Biochemist: The target is an archaeal DUF655 domain-containing protein: MRERRFHREPREKLLEEFVYILDYLPYGYGAGMRRGYSSRPTAQAIGEKYFTLLELRLIEGLELKIGEKLPLIGGLESQLLKVSKRLTYDELTATARAELPNIIRIIVEQREKEFVEFFNEAQPLTTKMHSLELLYGIGKKTLWKILNERKRKKFTSFQDIRERTKIDPVKLIVERIIEELSKEQKHYLFVKPYRRRPYF

The starting design is an 84-residue minibinder: MSEEVKELLKAIEEEYDETVKEIVKEILEELPEDEAEIFAKLVKEGEYGAWFAAIFLRSKATGKTKYLAEKLIKSLDEMRRRRQ

In silico complex, binder last:
Amino acid sequence: MRERRFHREPREKLLEEFVYILDYLPYGYGAGMRRGYSSRPTAQAIGEKYFTLLELRLIEGLELKIGEKLPLIGGLESQLLKVSKRLTYDELTATARAELPNIIRIIVEQREKEFVEFFNEAQPLTTKMHSLELLYGIGKKTLWKILNERKRKKFTSFQDIRERTKIDPVKLIVERIIEELSKEQKHYLFVKPYRRRPYF
Amino acid sequence: MSEEVKELLKAIEEEYDETVKEIVKEILEELPEDEAEIFAKLVKEGEYGAWFAAIFLRSKATGKTKYLAEKLIKSLDEMRRRRQ
């Protein structure tokens, strides 16, 4: 049997293959006002697949741009960067928090098929609440319209959802993802709660 | 053009879109021979190697070479999106 480079990934860990840069810190965090301490360049990032908030430690000379997509898998990452820890929302810099809505929007738009499928296949959570109602602004009236429209014809795109239901699905998804990253939820739609499992 | 560069162009013929291959060729023509061989080696490791090579080149290069590195990053992202 031939050896495989990546079959070692633990199945219980939700590893990111790509991240988007939320903030780039060429001198690290620094100790507040303490100049002259050497720190490796650092980045805060969000994963494309699971929305994992990650801190990256970078080698000298590697410059990153906010909003840039960067692969984490391929064997080269250990020579150029390391994922140093998983971050909580509160550990993000002010810059990273400010960038978060736009970066998540980019990710959601690039994963359109998956999120449109969410609208087509979403099910009740309880006898009294539908999973779509977790999206802010979707009450019973809007829910009924969405369910009727998808029964008539499955949604094909975000634009199709906008036209047939008059909601902005991207905006609602982005807002819900941020809520799930920043506050504990009773139910999760998009951000898996893996606080019980280390990223490493 | 060195033998390693020729070997790269042959090896990547089916892995990358024509746009990506043209940009790689232009970068290899801009770099000194020793740097071109290092760049070629990283690109031969696959798409992830190419991304890291392009980002690192962008970080240190100026002028046309920096522009080509930025173009390569964009083209690799576009290629990945088309193949999903």
């Amino acid at each position: 049997m031939r050896e495989r480079r990546f079959h070692r990934e633990p199945r219980e860990k939700l590893l990111e293959e790509f991240v988007y840069i939320l903030d780039y810190l060429p001198y690290g965090y620094g100790a507040g006002m303490r100049r002259g301490y050497s720190s490796r360049p650092t980045a805060q990032a969000i994963g494309e697949k699971y929305f994992t908030l990650l801190e990256l430690r970078l080698i000298e000379g590697l410059e990153l741009k906010i909003g840039e997509k960067l692969p984490l898998i391929g064997g080269l990452e250990s020579q150029l960067l390391k994922v140093s820890k998983r971050l909580t929302y509160d550990e993000l810099t002010a810059t990273a928090r400010a960038e978060l809505p736009n970066i998540i929007r980019i990710i959601v738009e690039q994963r359109e098929k998956e999120f449109v499928e969410f609208f087509n296949e979403a099910q009740p959570l309880t006898t009294k609440m539908h999973s779509l109602e977790l999206l802010y602004g979707i009450g019973k009236k809007t829910l009924w319209k969405i369910l009727n429209e998808r029964k008539r014809k499955k949604f094909t795109s975000f634009q199709d959802i906008r036209e047939r239901t008059k909601i902005d699905p991207v905006k609602l998804i982005v807002e819900r993802i941020i809520e799930e990253l920043s506050k504990e939820q009773k139910h999760y739609l998009f951000v898996k709660p893996y606080r019980r499992r280390p990223y490493f | 053009m060195s033998e390693e560069v020729k070997e790269l162009l042959k090896a990547i013929e089916e892995e990358y879109d024509e746009t990506v291959k043209e940009i790689v060729k232009e970068i290899l023509e801009e770099l000194p021979e020793d740097e071109a061989e290092i760049f070629a080696k990283l690109v031969k490791e696959g798409e992830y190697g190419a991304w890291f090579a392009a980002i690192f080149l962008r970080s240190k290069a100026t002028g046309k070479t920096k522009y080509l590195a930025e173009k390569l990053i964009k083209s690799l992202d576009e290629m990945r999106r088309r193949r999903q």

How does it sit?

Structural biologist: All the structures and outcomes here are computational predictions, not experimental measurements. The binder's Y48, in a loop, and W51 and F52, on helix 4, cover a largely nonpolar target surface around F18, P71 and L80. Further along helix 4, R58 and S59 hydrogen-bond to the backbone of the target's E63, while helix 5 supplies salt bridges to target lysines.

Biochemist: What does the first step, R58E+E70D, do?

Structural biologist: It is expected to hurt badly, and no reliable pose emerges. In the starting design, the binder's R58 pairs with the target's E68, and its E70 with the target's K65. Glutamate at 58 would probably repel E68, and aspartate shortens the reach toward K65, but the two swaps can't be separated.

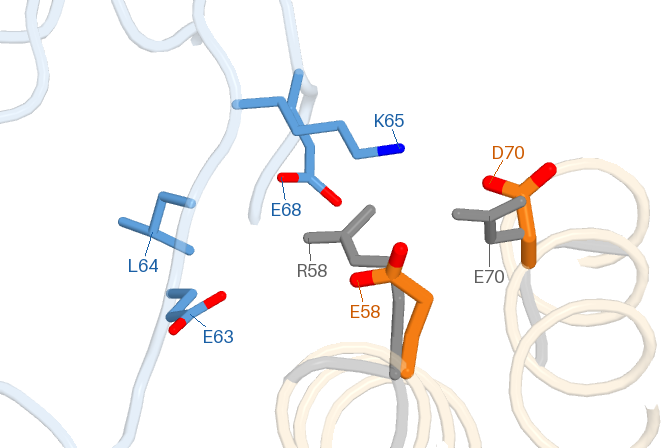
R58E+E70D laid onto the earlier pose near the target's E63, K65 and E68, with old side chains gray, new ones orange and target residues blue. In every panel, a dashed line is a polar contact in that particular model; the text follows the consensus of the predictions, so the two can differ.

Biochemist: And S75A?

Structural biologist: No real change is predicted. Neither side chain at this helix 5 position steadily touches the target, and the starting sequence remains the working design.

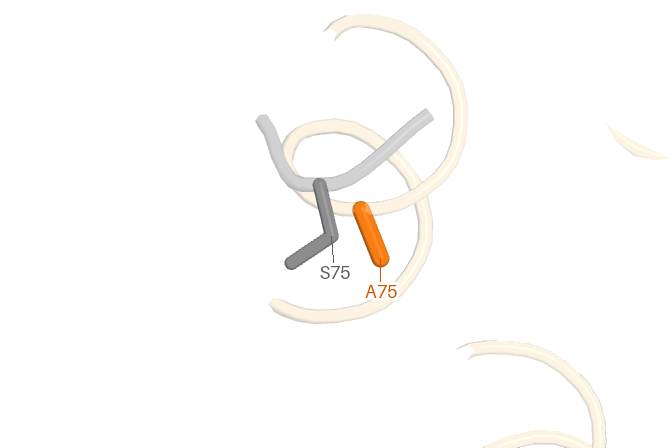
S75A, with no target residue near enough to draw.

Biochemist: What about W51A?

Structural biologist: That is expected to hurt. The tryptophan lies against the target's F18, K69 and P71, and with alanine the placement becomes uncertain. A methyl group presumably covers too little of that surface.

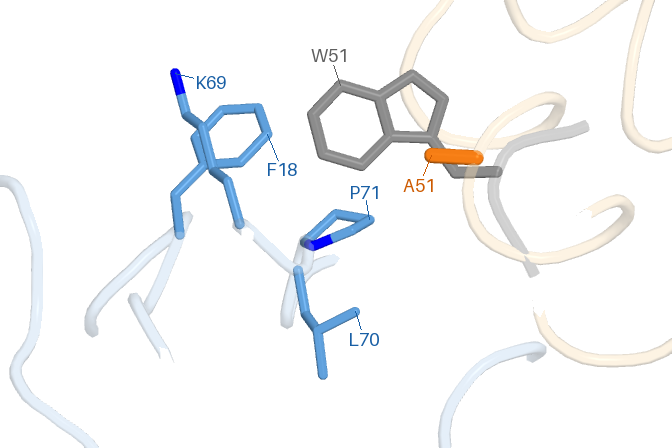
W51A beside the target's F18, K69, L70 and P71.

Biochemist: Then W51F+R80Y?

Structural biologist: This should make little difference, so it isn't kept. Phenylalanine retains the target's P71 but loses F18 and K69, and tyrosine gives up the arginine's contact with F18. The contacts don't explain why these losses cost so little.

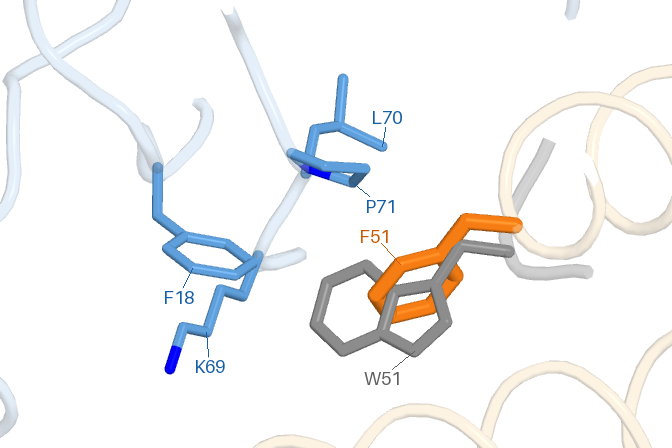
W51F with the target's F18, K69, L70 and P71.

Biochemist: How does F52Y+R58P+R81E fare?

Structural biologist: We expect it to hurt severely; the model finds no dependable pose. Tyrosine brings a hydroxyl toward the target's L80 and L81, proline removes the R58 salt bridge and may distort helix 4, and glutamate replaces an arginine resting on the target's Q110. Any could contribute.

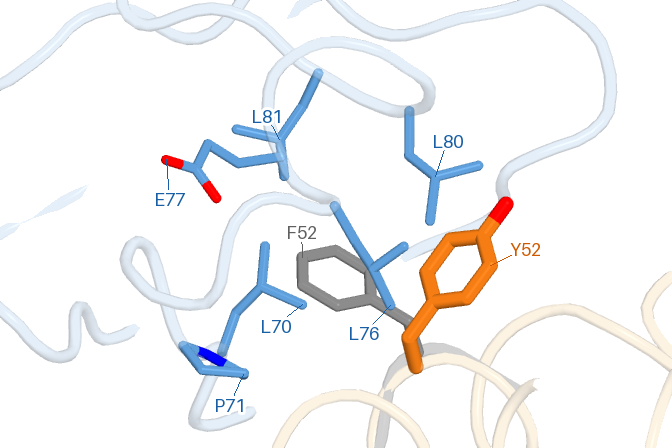
F52Y laid onto the earlier pose, near the target's P71, E77, L80 and L81.

Biochemist: And F52W?

Structural biologist: It is expected to help, and joins the working design. Tryptophan keeps the phenylalanine's contacts with the target's P71, E77, L80 and L81, adds L62 and L70, and hydrogen-bonds to the P71 backbone. The larger ring seems to fill this leucine-rich patch better.

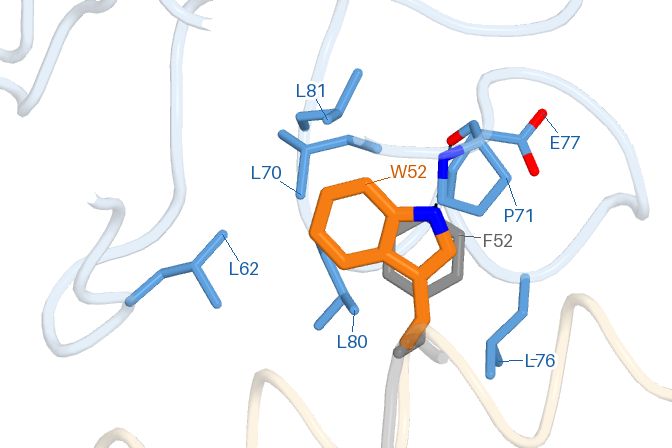
F52W among the target's L62, L70, P71, E77, L80 and L81.

Biochemist: What does W51F do on that background?

Structural biologist: Here the swap is expected to help, and it stays. The ring trades the target's F18 and K69 for L70 while keeping P71, and the binder's I55 moves its contact to the target's L62. A smaller ring may fit better beside W52, although the earlier neutral result also included R80Y.

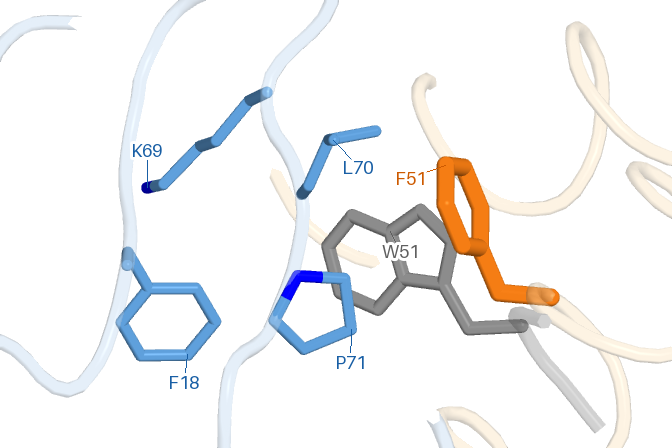
W51F next to the target's F18, K69, L70 and P71.

Biochemist: And W52F from there?

Structural biologist: That is expected to hurt greatly, leaving no trustworthy pose. Phenylalanine offers less surface to the target's L70, P71 and neighboring leucines, and can't donate the hydrogen bond. That may be only part of the reason, since an earlier variant tolerated phenylalanine at both 51 and 52.

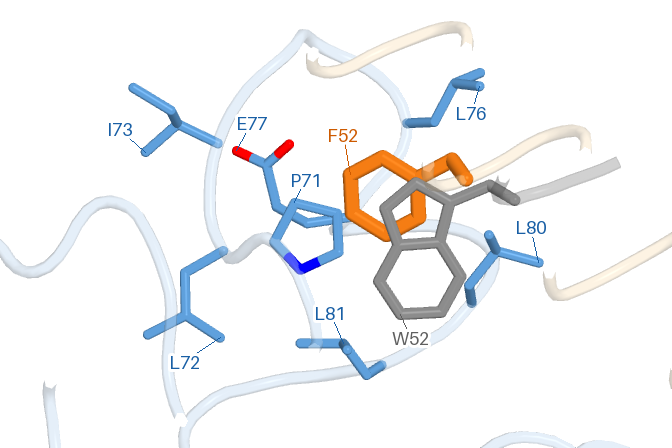
W52F near the target's P71, L76, E77, L80 and L81.

Biochemist: What happens with Y48N+F51N+R80Q?

Structural biologist: The prediction is that it hurts a lot. N48 keeps only the target's P71, losing F18 and I73, while N51 merely grazes K69 and P71. Q80 no longer puts a positive charge near the target's K69. Small polar groups probably suit this greasy surface poorly, though no swap is isolated.

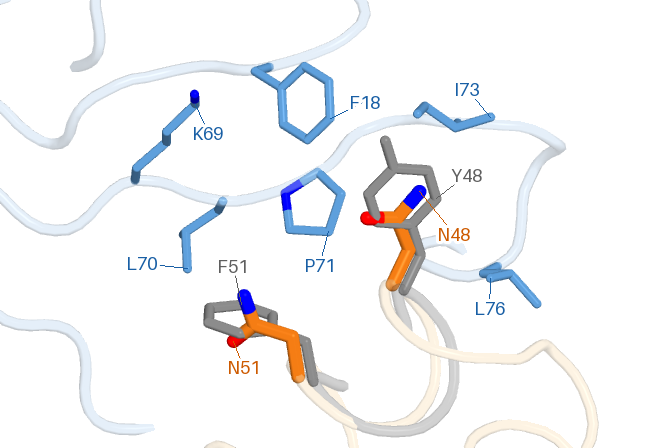
Y48N+F51N with the target's F18, K69, L70, P71 and I73.

Biochemist: How about I38K+F56L?

Structural biologist: Together they are expected to help, and both are carried forward. Position 38, on helix 3, has no steady target contact either way, and leucine at 56 touches the target's L80 as phenylalanine did. Elsewhere, the binder's E45 meets the target's L76 and its E70 pairs with K65, while W52 loses its hydrogen bond. Neither swap can be credited alone.

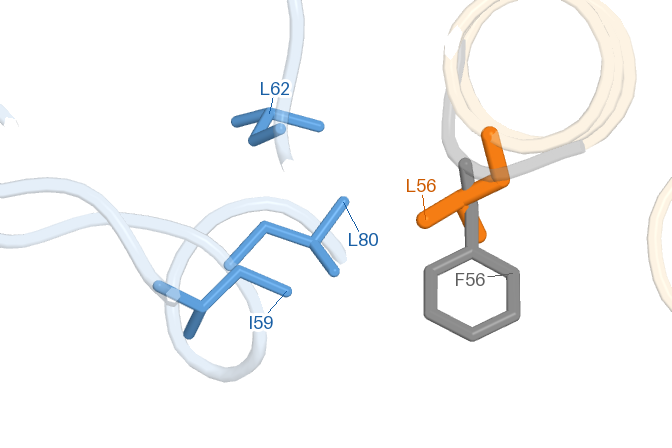
F56L beside the target's I59, L62 and L80.

Biochemist: And L42M?

Structural biologist: It looks neutral, and the working design stands. The leucine, on helix 3, has no steady target contact at this point, and methionine only brushes the target's L76.

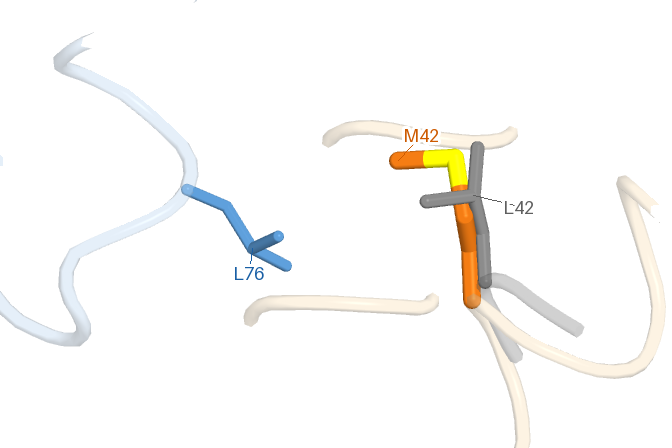
L42M near the target's L76.

Biochemist: What about A11M+L42M+D77S?

Structural biologist: This combination is expected to help, and all three are kept. None of the new side chains steadily touches the target, so direct contacts don't explain it. The binder's W52 does gain the target's L76, and its R80 leaves the like-charged K69. Since L42M alone was neutral, A11M on helix 1, D77S on helix 5 or their combination with it may be responsible.

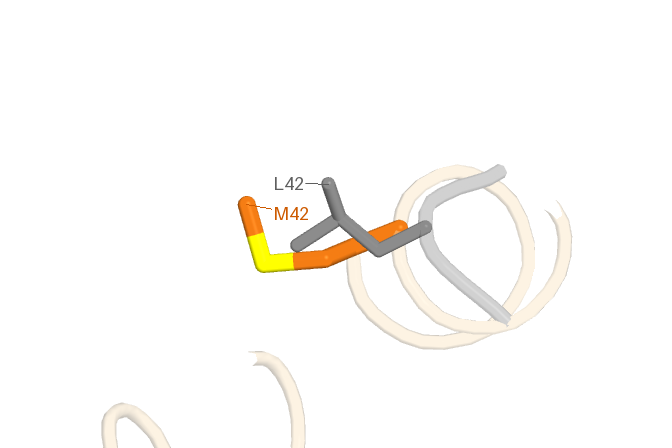
L42M, with no target residue close enough to show.

Biochemist: Then R58L?

Structural biologist: On its own it is expected to hurt sharply, and the pose becomes unreliable. Leucine can't reproduce the arginine's salt bridge to the target's E68 or its side-chain hydrogen bonding around E63. Those interactions apparently outweigh having a positive charge near the target's K65, which fits both earlier losses involving position 58.

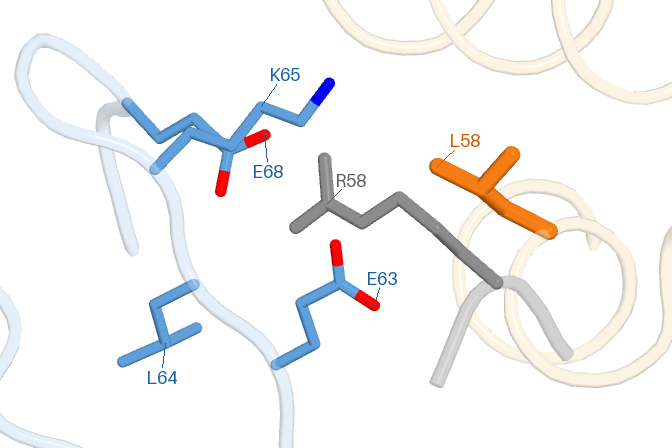
R58L laid onto the earlier pose, by the target's E63, L64, K65 and E68.

Biochemist: What does S59V do?

Structural biologist: Expect it to hurt considerably. Valine touches the target's G61 and L62, but the serine's hydrogen bond to the E63 backbone disappears, as does the salt bridge from the binder's R58 to E68. A small hydroxyl-bearing residue seems to hold this end of the helix in register.

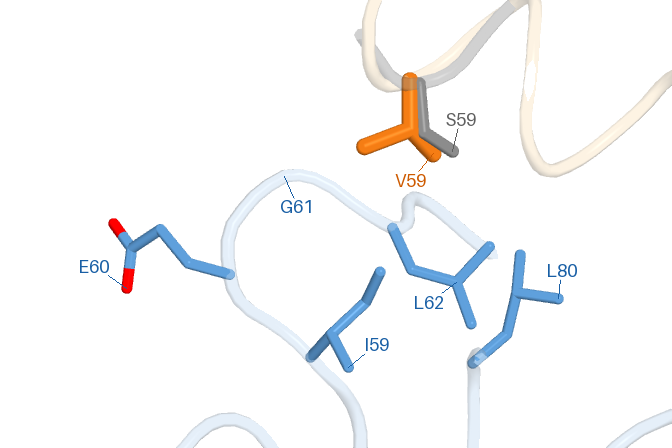
S59V with the old binder laid onto the new pose, near the target's G61, L62 and L80.

Biochemist: And E45Q+Y48V?

Structural biologist: The pair is expected to hurt. In this binder loop, glutamine touches the target's L76 as glutamate did, while valine keeps P71 and I73 but misses F18. The binder's W52 also loses L76, despite regaining its hydrogen bond. Losing the aromatic ring is a plausible cause, though E45Q may contribute.

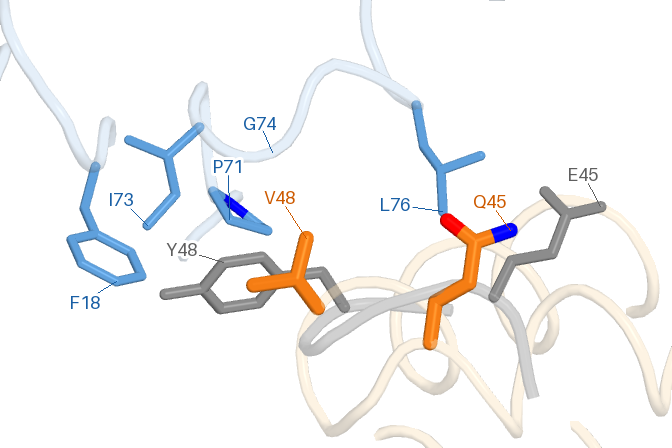
E45Q+Y48V with the target's F18, P71, I73 and L76.

Biochemist: What about E70A?

Structural biologist: The expected effect is negligible, so glutamate stays. Alanine loses the salt bridge to the target's K65 but also removes a like charge near E63, which now pairs with the binder's R58. These effects may cancel.

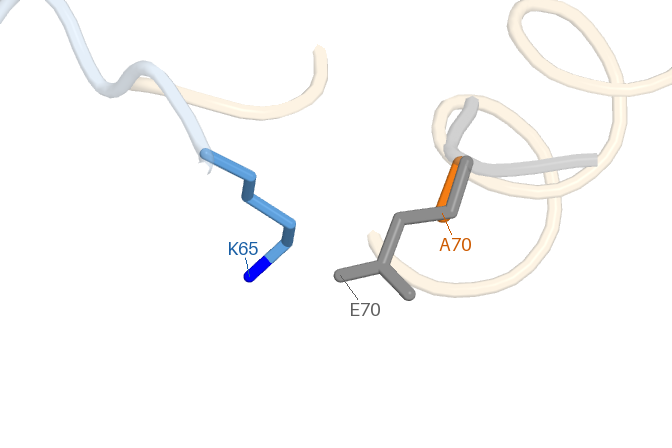
E70A next to the target's K65.

Biochemist: Which design comes out best overall?

Structural biologist: The working design carrying A11M+I38K+L42M+W51F+F52W+F56L+D77S, predicted to be far better than the start, with a confidently modelled interface: MSEEVKELLKMIEEEYDETVKEIVKEILEELPEDEAEKFAKMVKEGEYGAFWAAILLRSKATGKTKYLAEKLIKSLSEMRRRRQ

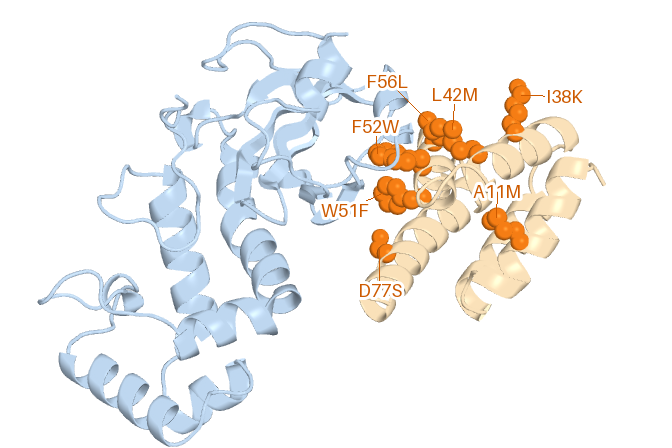
The whole final complex, with the target pale blue, the binder pale orange and side chains that differ from the start as orange spheres.

Biochemist: So what does this target want from a binder?

Structural biologist: The predictions favor an aromatic cluster around the target's P71. In the binder, that means tryptophan at 52 against the target's leucines, phenylalanine beside it at 51, and probably tyrosine at 48 to reach the target's F18. The binder's I55 and L56 extend this nonpolar face.

They also favor two polar anchors at the target's E63 backbone: arginine at 58, which pairs with the target's E68 as well, and serine at 59. The salt bridge from the binder's E70 looks dispensable. The swaps to avoid are those that put small or polar side chains into the aromatic cluster, shrink W52, or replace either anchor with a nonpolar residue.